Biochemist: The target is a heavy metal-associated domain protein from Bacteroidales: MKTTTFSVEGMMCGGCAASVEKAALGVQGVQTAFASLDSHSLTVDYTPETASPEAIMEAVRLAGFECKL

The starting antibody Fv, its heavy chain (HC) and light chain (LC) each numbered sequentially, is: VH: EVQLVESGAEVKKPGASVKVSCKASGYTFTNHPMHWVRQAPGQRLEWMGWIDTYFGLTKYSQKFQDRVTITRDTSASTAYMELSSLRSEDTAIYYCARFSYTRSRGDVGSWSDYLAYWGQGTLVTVSS VL: QSALTQPASVSGSPGQSITISCTGTSSDDLSDRSVSWFQQHPGKAPKLMLYDDSKRPSGVSSRFSGSKSGNTASLTISGLQAEDEADYYCSSSDSDGAFVFGGGTKLTVL

The predicted pose of the binder on its target:
């Protein structure tokens, strides 16, 4: 189990944060996802054999948000 | 303590523009979006738009999107609302209000958005 | 383009309880949204009285309480006092973070 924190732009309300979390949770191997509007971030726990930071960032970008390490 | 202090009252002619400032103190300015809400005399509160103070991203009410510009200066902890092409019906008190949210502990995807802190209001009078 | 629906006015006598309703529309359904309530005295900025349907900020009297059932939220003020005479607004936000306000209710204490 690995934990990674990403920088996320465009989270301007609770609904935006929920969409970002949902996108990350849709990646196979992701166990938890927690977005913070205050720190403009997404923290994800995942199984590194199954999920990757690149897959998580791509899912968040497809949901409409800039995402990077 | 959180404080939002707005600029002074303005008198404008139709067709002019006005720019209202909102200086924030008592918190980390870039951690909370800023909203603008107006209230014409005897009328209800009317949401105008908001700015993400960290990245500078904005969203505007459809009613105002052609005339409103919201900006900020992070070094001054100050947000601005500019309304152009003023009409007499734009006579109102203009408020800044700080976005806040709370999250249910243990619940992913459960939030409440609210406007906890308000500026004192800026009266803008548009008269010919 | 829509406002939440509130009664234009309510009245009550000192010491009694009153309730102010706030009803959403089809586009602003309150059943899945948190509701806030504001008190506004003449010439003053709105003051947050309740958020998340029923939570009170620090310093707000327990005489103010809130509830929500389906698409209707309610503000209840018990033990009415003269200083409660004010305008009251409900609000909610949509999934894009835009806020919508009710039309406001003038409370008169007689």
């Amino acid at each position: 189990m690995k934990t990674t924190t990403f920088s996320v732009e465009g989270m301007m309300c609770g609904g935006c944060a929920a969409s970002v979390e949902k996108a990350a949770l849709g990646v196979q191997g992701v166990q938890t996802a927690f977005a913070s509007l205050d720190s403009h971030s997404l923290t994800v726990d995942y199984t590194p054999e199954t999920a990757s930071p690149e897959a998580i960032m791509e899912a968040v970008r497809l949901a409409g948000f800039e995402c990077k390490l | 303590e959180v404080q939002l202090v707005e600029s002074g009252a303005e008198v404008k002619k139709p067709g002019a523009s006005v720019k209202v400032s909102c200086k924030a103190s008592g918190y980390t300015f870039t951690n909370h979006p800023m909203h603008w809400v107006r209230q014409a005399p005897g009328q209800r509160l009317e949401w105008m738009g908001w700015i993400d103070t960290y990245f500078g991203l904005t969203k505007y009410s459809q009613k105002f999107q052609d005339r409103v510009t919201i900006t900020r200066d992070t070094s001054a902890s100050t947000a601005y609302m500019e309304l152009s092409s003023l009409r007499s019906e734009d006579t109102a008190i203009y408020y800044c209000a700080r976005f806040s949210y709370t999250r249910s502990r243990g619940d992913v995807g459960s939030w409440s958005d609210y406007l906890a802190y308000w500026g004192q209001g800026t009266l803008v009078t548009v008269s010919s | 383009q829509s406002a939440l629906t509130q009664p234009a006015s309510v009245s009550g006598s000192p010491g009694q309880s009153i309730t102010i309703s706030c009803t959403g529309t089809s586009s602003d359904d309150l059943s899945d949204r948190s509701v806030s309530w504001f008190q506004q005295h003449p010439g003053k900025a709105p003051k947050l009285m309740l958020y998340d349907d029923s939570k009170r900020p620090s310093g707000v009297s327990s005489r103010f309480s809130g509830s929500k059932s389906g698409n209707t939220a309610s503000l209840t003020i018990s033990g009415l006092q003269a200083e409660d005479e004010a305008d009251y607004y409900c609000s909610s936000s949509d999934s894009d973070g835009a806020f919508v306000f009710g039309g406001g209710t003038k409370l008169t204490v007689l």

Structural biologist: Every structure and every effect on binding here is a computed prediction rather than a measurement.

Biochemist: Would HC Asp52Asn with HC Phe99Pro disrupt binding?

Structural biologist: No, predicted binding improves greatly, and the pair becomes the working design. In CDR-H2, Asn52 keeps the contact with target Met12 and adds a hydrogen bond to the target's Gly10 backbone, which an amide can donate and a carboxylate cannot. In CDR-H3, Pro99 gives up phenylalanine's contacts with target Cys13 and Leu37. The whole pose shifts too, so neither swap can take sole credit.

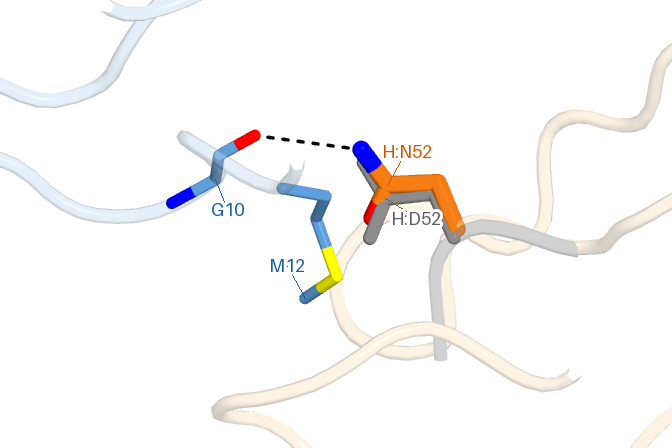
HC Asp52Asn by target Gly10 and Met12, the old binder overlaid on the new pose, with the old side chain gray, the new orange and the target blue. Here and below, any dashes link polar atoms that lie close in one sampled model; some don't hold up in repeat predictions, and the text doesn't count them.

Biochemist: Would you expect LC Ser95Asp to help engage the target?

Structural biologist: No, modelled engagement seems unaffected, so serine stays. Either residue at this CDR-L3 position only grazes target Cys13 and Gly15.

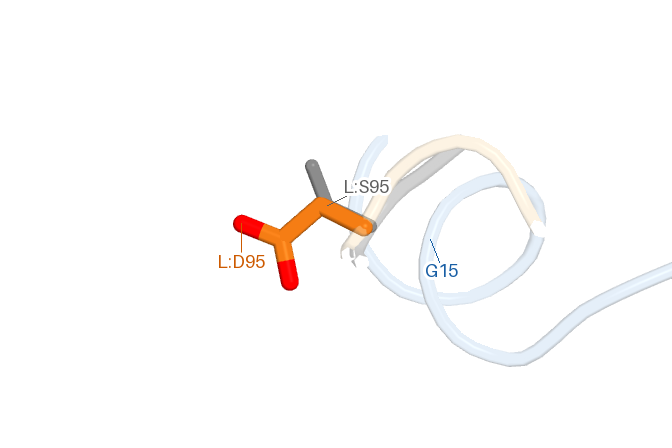
LC Ser95Asp near target Gly15.

Biochemist: Is binding preserved, improved or reduced following HC Asp113Leu?

Structural biologist: Improved, by prediction, and we keep it. This CDR-H3 aspartate touched target Cys13 and hydrogen-bonded to the Gly14 backbone, whereas leucine only brushes that area. HC Trp50, Phe55 and Trp111 gain contacts with target Cys13, Phe65 and Asp38 respectively, while HC Tyr101 lets go of target Met12 and HC Arg103 loses a hydrogen bond. Removing a charge beside a greasy patch may let the loops settle better.

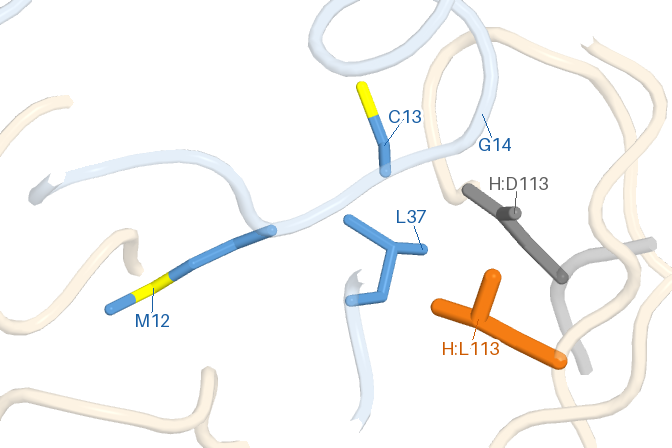
HC Asp113Leu with target Met12, Cys13, Gly14 and Leu37.

Biochemist: Which direction does binding move with HC Tyr54Arg and HC Arg103His?

Structural biologist: Downward in the prediction, so both are dropped. Arg54 gains a salt bridge to target Glu9 but loses tyrosine's packing and hydrogen bond with target Glu66. His103 still lies against target Phe34, without arginine's salt bridge to target Glu21. The new ion pair apparently cannot cover those losses.

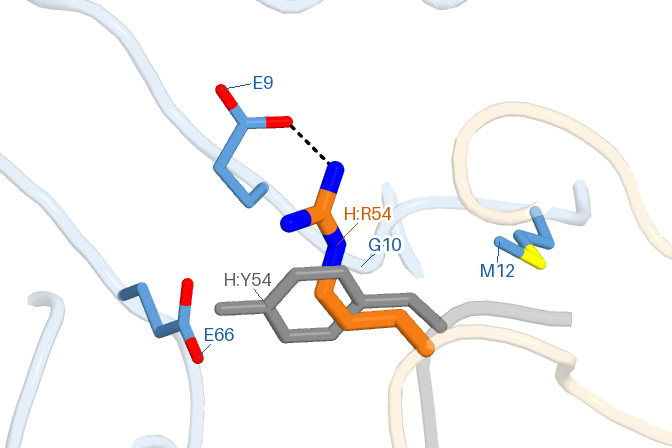
HC Tyr54Arg with target Glu9, Gly10, Met12 and Glu66.

Biochemist: Would HC Leu113Met disrupt binding?

Structural biologist: No, computed binding looks undisturbed. Methionine, also flexible and nonpolar, rests more firmly on target Cys13 to no evident benefit, so leucine remains.

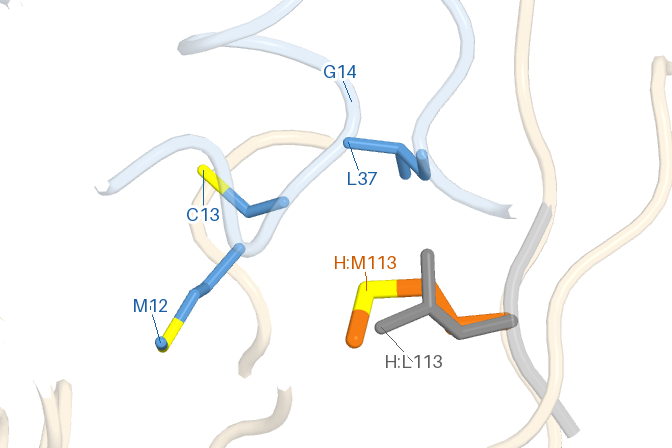
HC Leu113Met with target Met12, Cys13, Gly14 and Leu37.

Biochemist: Should HC Asn31Ser, Asn52Asp, Ser110Gly and Leu113Asp together help engagement?

Structural biologist: No, they are predicted to hinder it, and the working design stands. Ser31 loosens CDR-H1's hold on target His40, Asp52 loses the bond to target Gly10, and position 110 makes no lasting contact either way. Asp113 regains target Cys13 and Gly14, and HC Tyr101 returns to target Met12, but HC Trp50, Phe55 and Trp111 each lose an interaction. Restoring the two aspartates is a plausible cause, though unproven.

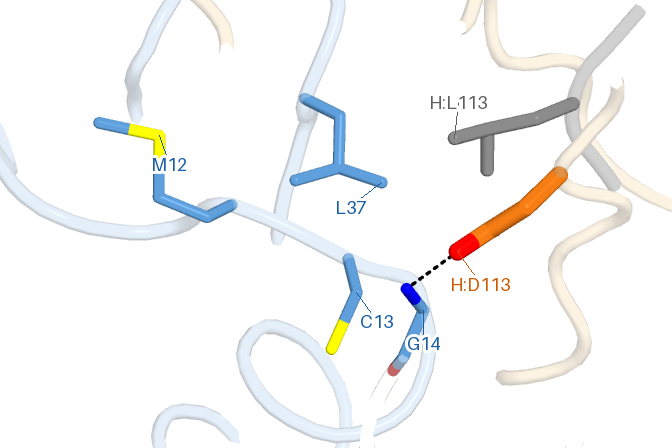
HC Leu113Asp with target Met12, Cys13, Gly14 and Leu37.

Biochemist: Does HC Phe55Tyr preserve, improve or reduce binding?

Structural biologist: It improves predicted binding and joins the working design. The ring still sits on target Gly10 and Phe65, and now reaches Glu9. Tyrosine also hydrogen-bonds to the backbone of target Glu9 and Glu66, so its hydroxyl seems to anchor CDR-H2 between two target loops without sacrificing packing.

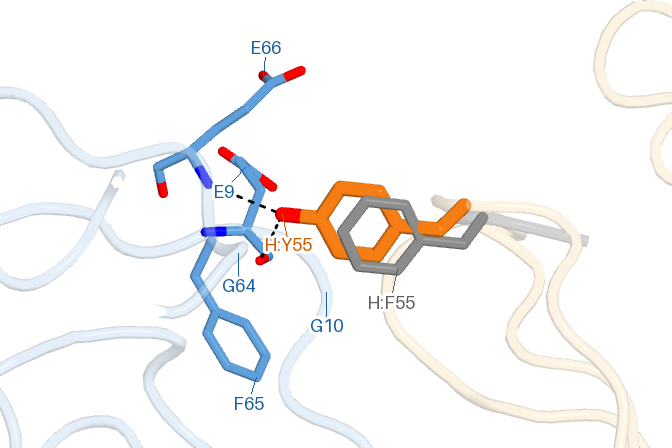
HC Phe55Tyr with target Glu9, Gly10, Phe65 and Glu66.

Biochemist: Which way does binding go with HC Arg103Leu and HC Trp111Phe?

Structural biologist: Sharply downward in the prediction, with no reliable pose, so we keep neither. Arg103 lay on target Phe34. Trp111 covered target Phe34, Ser36, Leu37 and Asp38 and hydrogen-bonded to the Ala35 backbone. Phenylalanine is smaller and lacks the indole NH, which may matter, but losing the arginine could too.

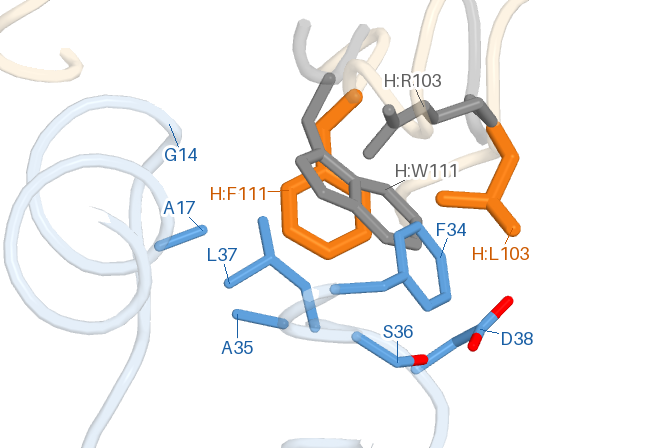
HC Trp111Phe and Arg103Leu overlaid on the earlier pose, with target Phe34 through Asp38.

Biochemist: Would HC Tyr55Asn with HC Trp111Lys disrupt binding?

Structural biologist: Yes, severely, according to the prediction, and both are discarded. No convincing pose emerges, so I can only reason from what is removed: two aromatic residues that each combined broad packing with hydrogen bonding to the target's backbone. A short amide and a charged chain probably cannot replace those surfaces.

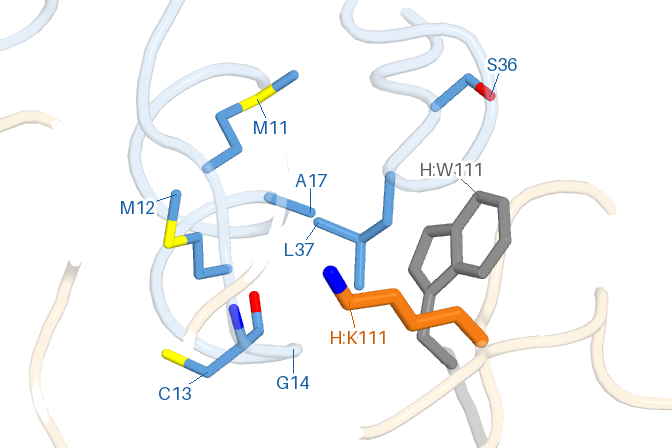
HC Trp111Lys overlaid on the earlier pose, with target Gly14, Ala17, Ser36 and Leu37.

Biochemist: Would you expect HC Pro33Ser, Tyr101Phe and Trp111Met, plus LC Ser95Lys, to help?

Structural biologist: No, they should hinder engagement badly, and none is kept. Beforehand, HC Pro33 touched target Met12, HC Tyr101 touched target Leu37, and LC Ser95 shared a backbone hydrogen bond with target Gly15. The variant's placement is too uncertain to say what survives. The missing tryptophan is again a suspect, among several.

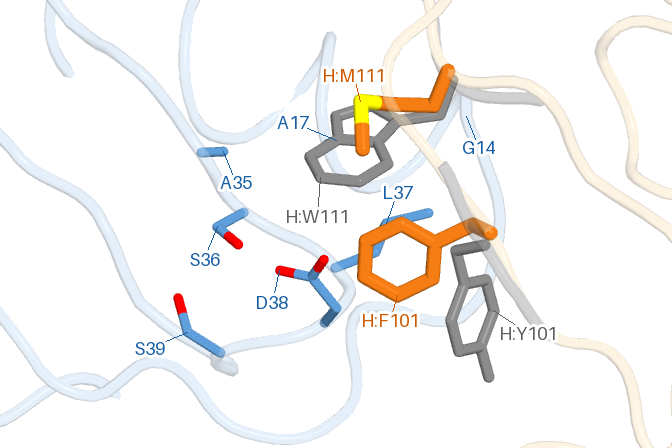
HC Trp111Met and Tyr101Phe overlaid on the earlier pose, with target Ala35 through Ser39.

Biochemist: Is binding preserved, improved or reduced after HC Asn31Ser, Tyr55His, Arg103Val and Trp111Val?

Structural biologist: Greatly reduced, as modelled, so the working design is unchanged. There is no trustworthy pose. The replaced residues held target His40, the loops around Gly10 and Phe65, and the Phe34 strand. Every replacement is smaller, so the interface may lose too much surface at once.

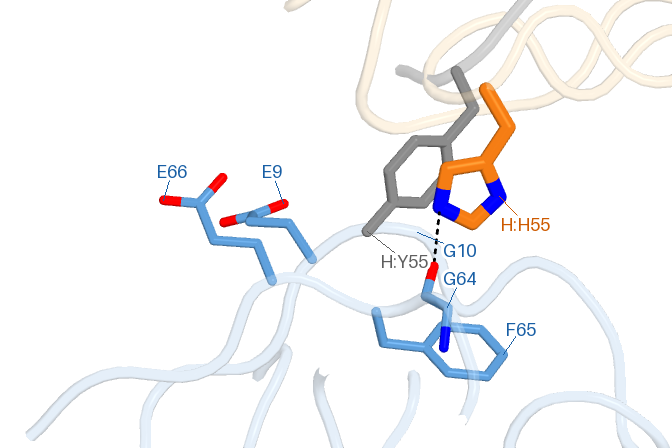
HC Tyr55His with target Glu9, Gly10, Phe65 and Glu66.

Biochemist: Where does binding move with HC Tyr54Gly and HC Gly109Tyr?

Structural biologist: Far downward, by prediction, and we drop the pair. Gly54 gives up the packing on target Glu9, Gly10 and Glu66 and the hydrogen bond to Glu66. In CDR-H3, Gly109 skimmed target Glu21, and Tyr109 finds no stable partner. The lost ring is the visible cost, though replacing a loop glycine could also strain the backbone.

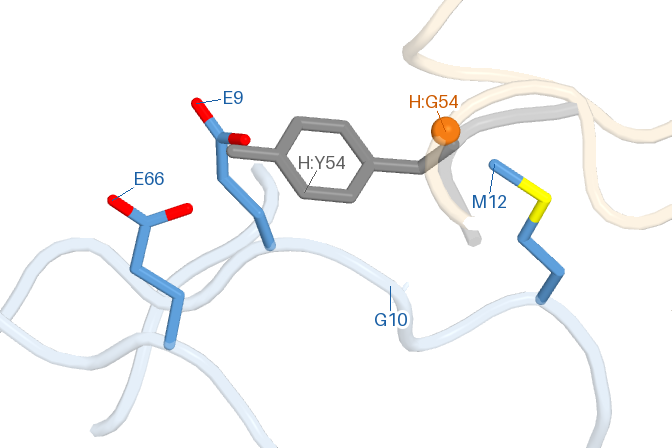
HC Tyr54Gly with target Glu9, Gly10, Met12 and Glu66.

Biochemist: Would HC Pro33Ala disrupt binding?

Structural biologist: No, predicted binding is about the same, and proline stays. Both residues contact target Met12, suggesting that a small nonpolar side chain suffices at this CDR-H1 position.

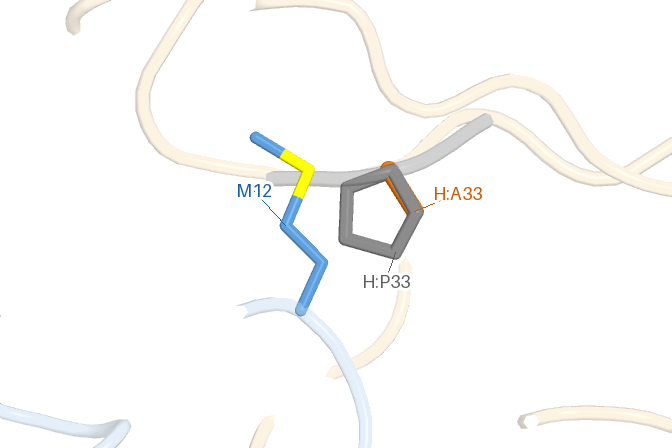
HC Pro33Ala beside target Met12.

Biochemist: Would you expect HC Pro33Ala, Thr102Tyr and Ser104Asp, with LC Ser95Asp, to help engagement?

Structural biologist: Yes, they should help, and all four enter the working design. HC Ala33 keeps target Met12, LC Asp95 keeps the backbone bond to target Gly15, and HC positions 102 and 104 have no persistent target contact before or after. The contacts don't explain the gain. The swaps at HC 33 and LC 95 each looked neutral alone, the latter in an earlier design, so CDR-H3 shape or a combined effect may be responsible.

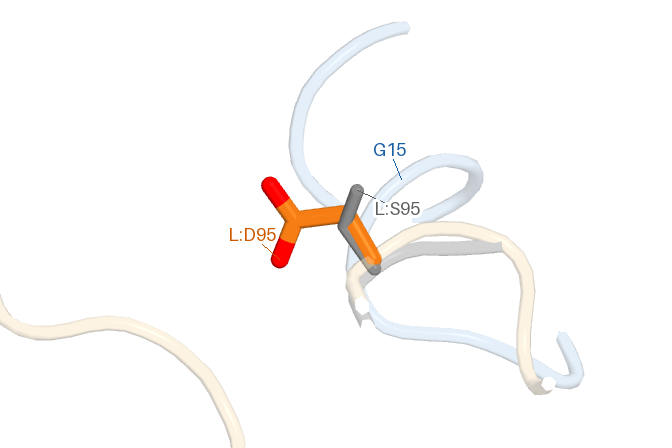
LC Ser95Asp beside target Gly15.

Biochemist: Is binding preserved, improved or reduced with HC Leu113Tyr?

Structural biologist: Much reduced in the prediction, so leucine stays. Tyrosine presses on target Cys13, and HC Tyr101 picks up target Met12, as it did with Asp113. Added contact need not mean a better fit: leucine and methionine suit this spot, while a bulky ring with a polar tip may crowd its neighbours.

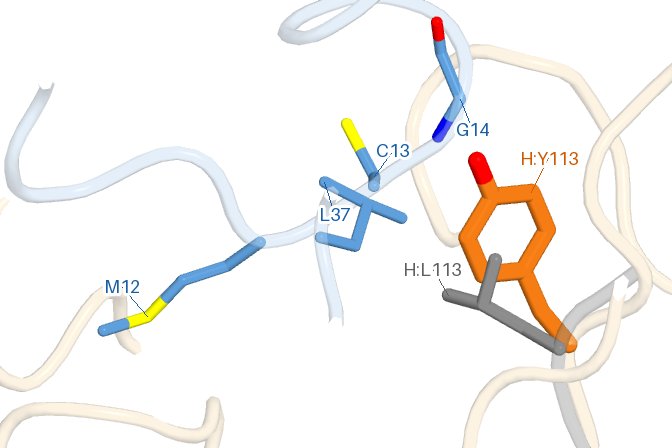
HC Leu113Tyr with target Met12, Cys13, Gly14 and Leu37.

Biochemist: Which direction does binding take with HC Asn52Phe, Tyr55Leu and Tyr101Pro, plus LC Asp96Thr?

Structural biologist: Steeply downward, as computed, with no dependable pose, and none is adopted. Phe52 and Leu55 lack the polar groups that could bond to the backbone of target Gly10, Glu9 and Glu66. Pro101 removes the ring that lay on target Leu37, while LC Asp96 only grazed target Cys13. The individual effects cannot be separated.

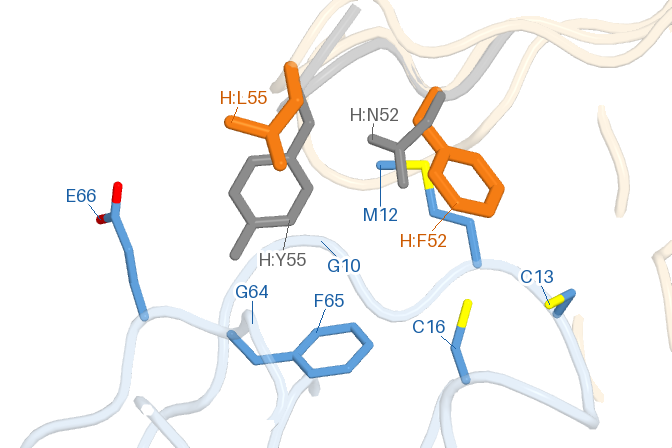
HC Asn52Phe and Tyr55Leu overlaid on the earlier pose, with target Gly10, Met12, Phe65 and Glu66.

Biochemist: Which design comes out best overall?

Structural biologist: The one carrying HC Pro33Ala, Asp52Asn, Phe55Tyr, Phe99Pro, Thr102Tyr, Ser104Asp and Asp113Leu, with LC Ser95Asp. It is predicted to bind far better than the start, with a confidently modelled interface: VH: EVQLVESGAEVKKPGASVKVSCKASGYTFTNHAMHWVRQAPGQRLEWMGWINTYYGLTKYSQKFQDRVTITRDTSASTAYMELSSLRSEDTAIYYCARPSYYRDRGDVGSWSLYLAYWGQGTLVTVSS VL: QSALTQPASVSGSPGQSITISCTGTSSDDLSDRSVSWFQQHPGKAPKLMLYDDSKRPSGVSSRFSGSKSGNTASLTISGLQAEDEADYYCSSSDDDGAFVFGGGTKLTVL

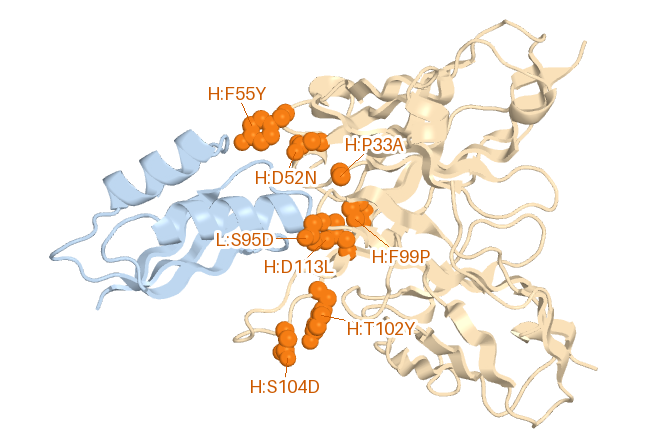
The final complex, with the target pale blue, the binder pale orange and side chains that differ from the start as orange spheres.

Biochemist: So what does this target want from a binder?

Structural biologist: The predictions favor aromatic packing combined with hydrogen bonds to the target's backbone. In CDR-H2, that means Asn52 bonding to target Gly10, and Tyr54 and Tyr55 spanning target Glu9 and Glu66. In CDR-H3, it means Trp111 along target Phe34 to Asp38, supported by Tyr101 on target Leu37 and Arg103 pairing with target Glu21. HC Trp50 and a small nonpolar residue at HC 33 flank target Met12, while HC Asn31 holds target His40 and the LC 95 backbone meets target Gly15.

At HC 113, the predictions favor leucine or methionine over aspartate or tyrosine. They also argue against giving up HC Tyr54, Tyr55 or Trp111, with the caution that each was only ever replaced alongside other swaps.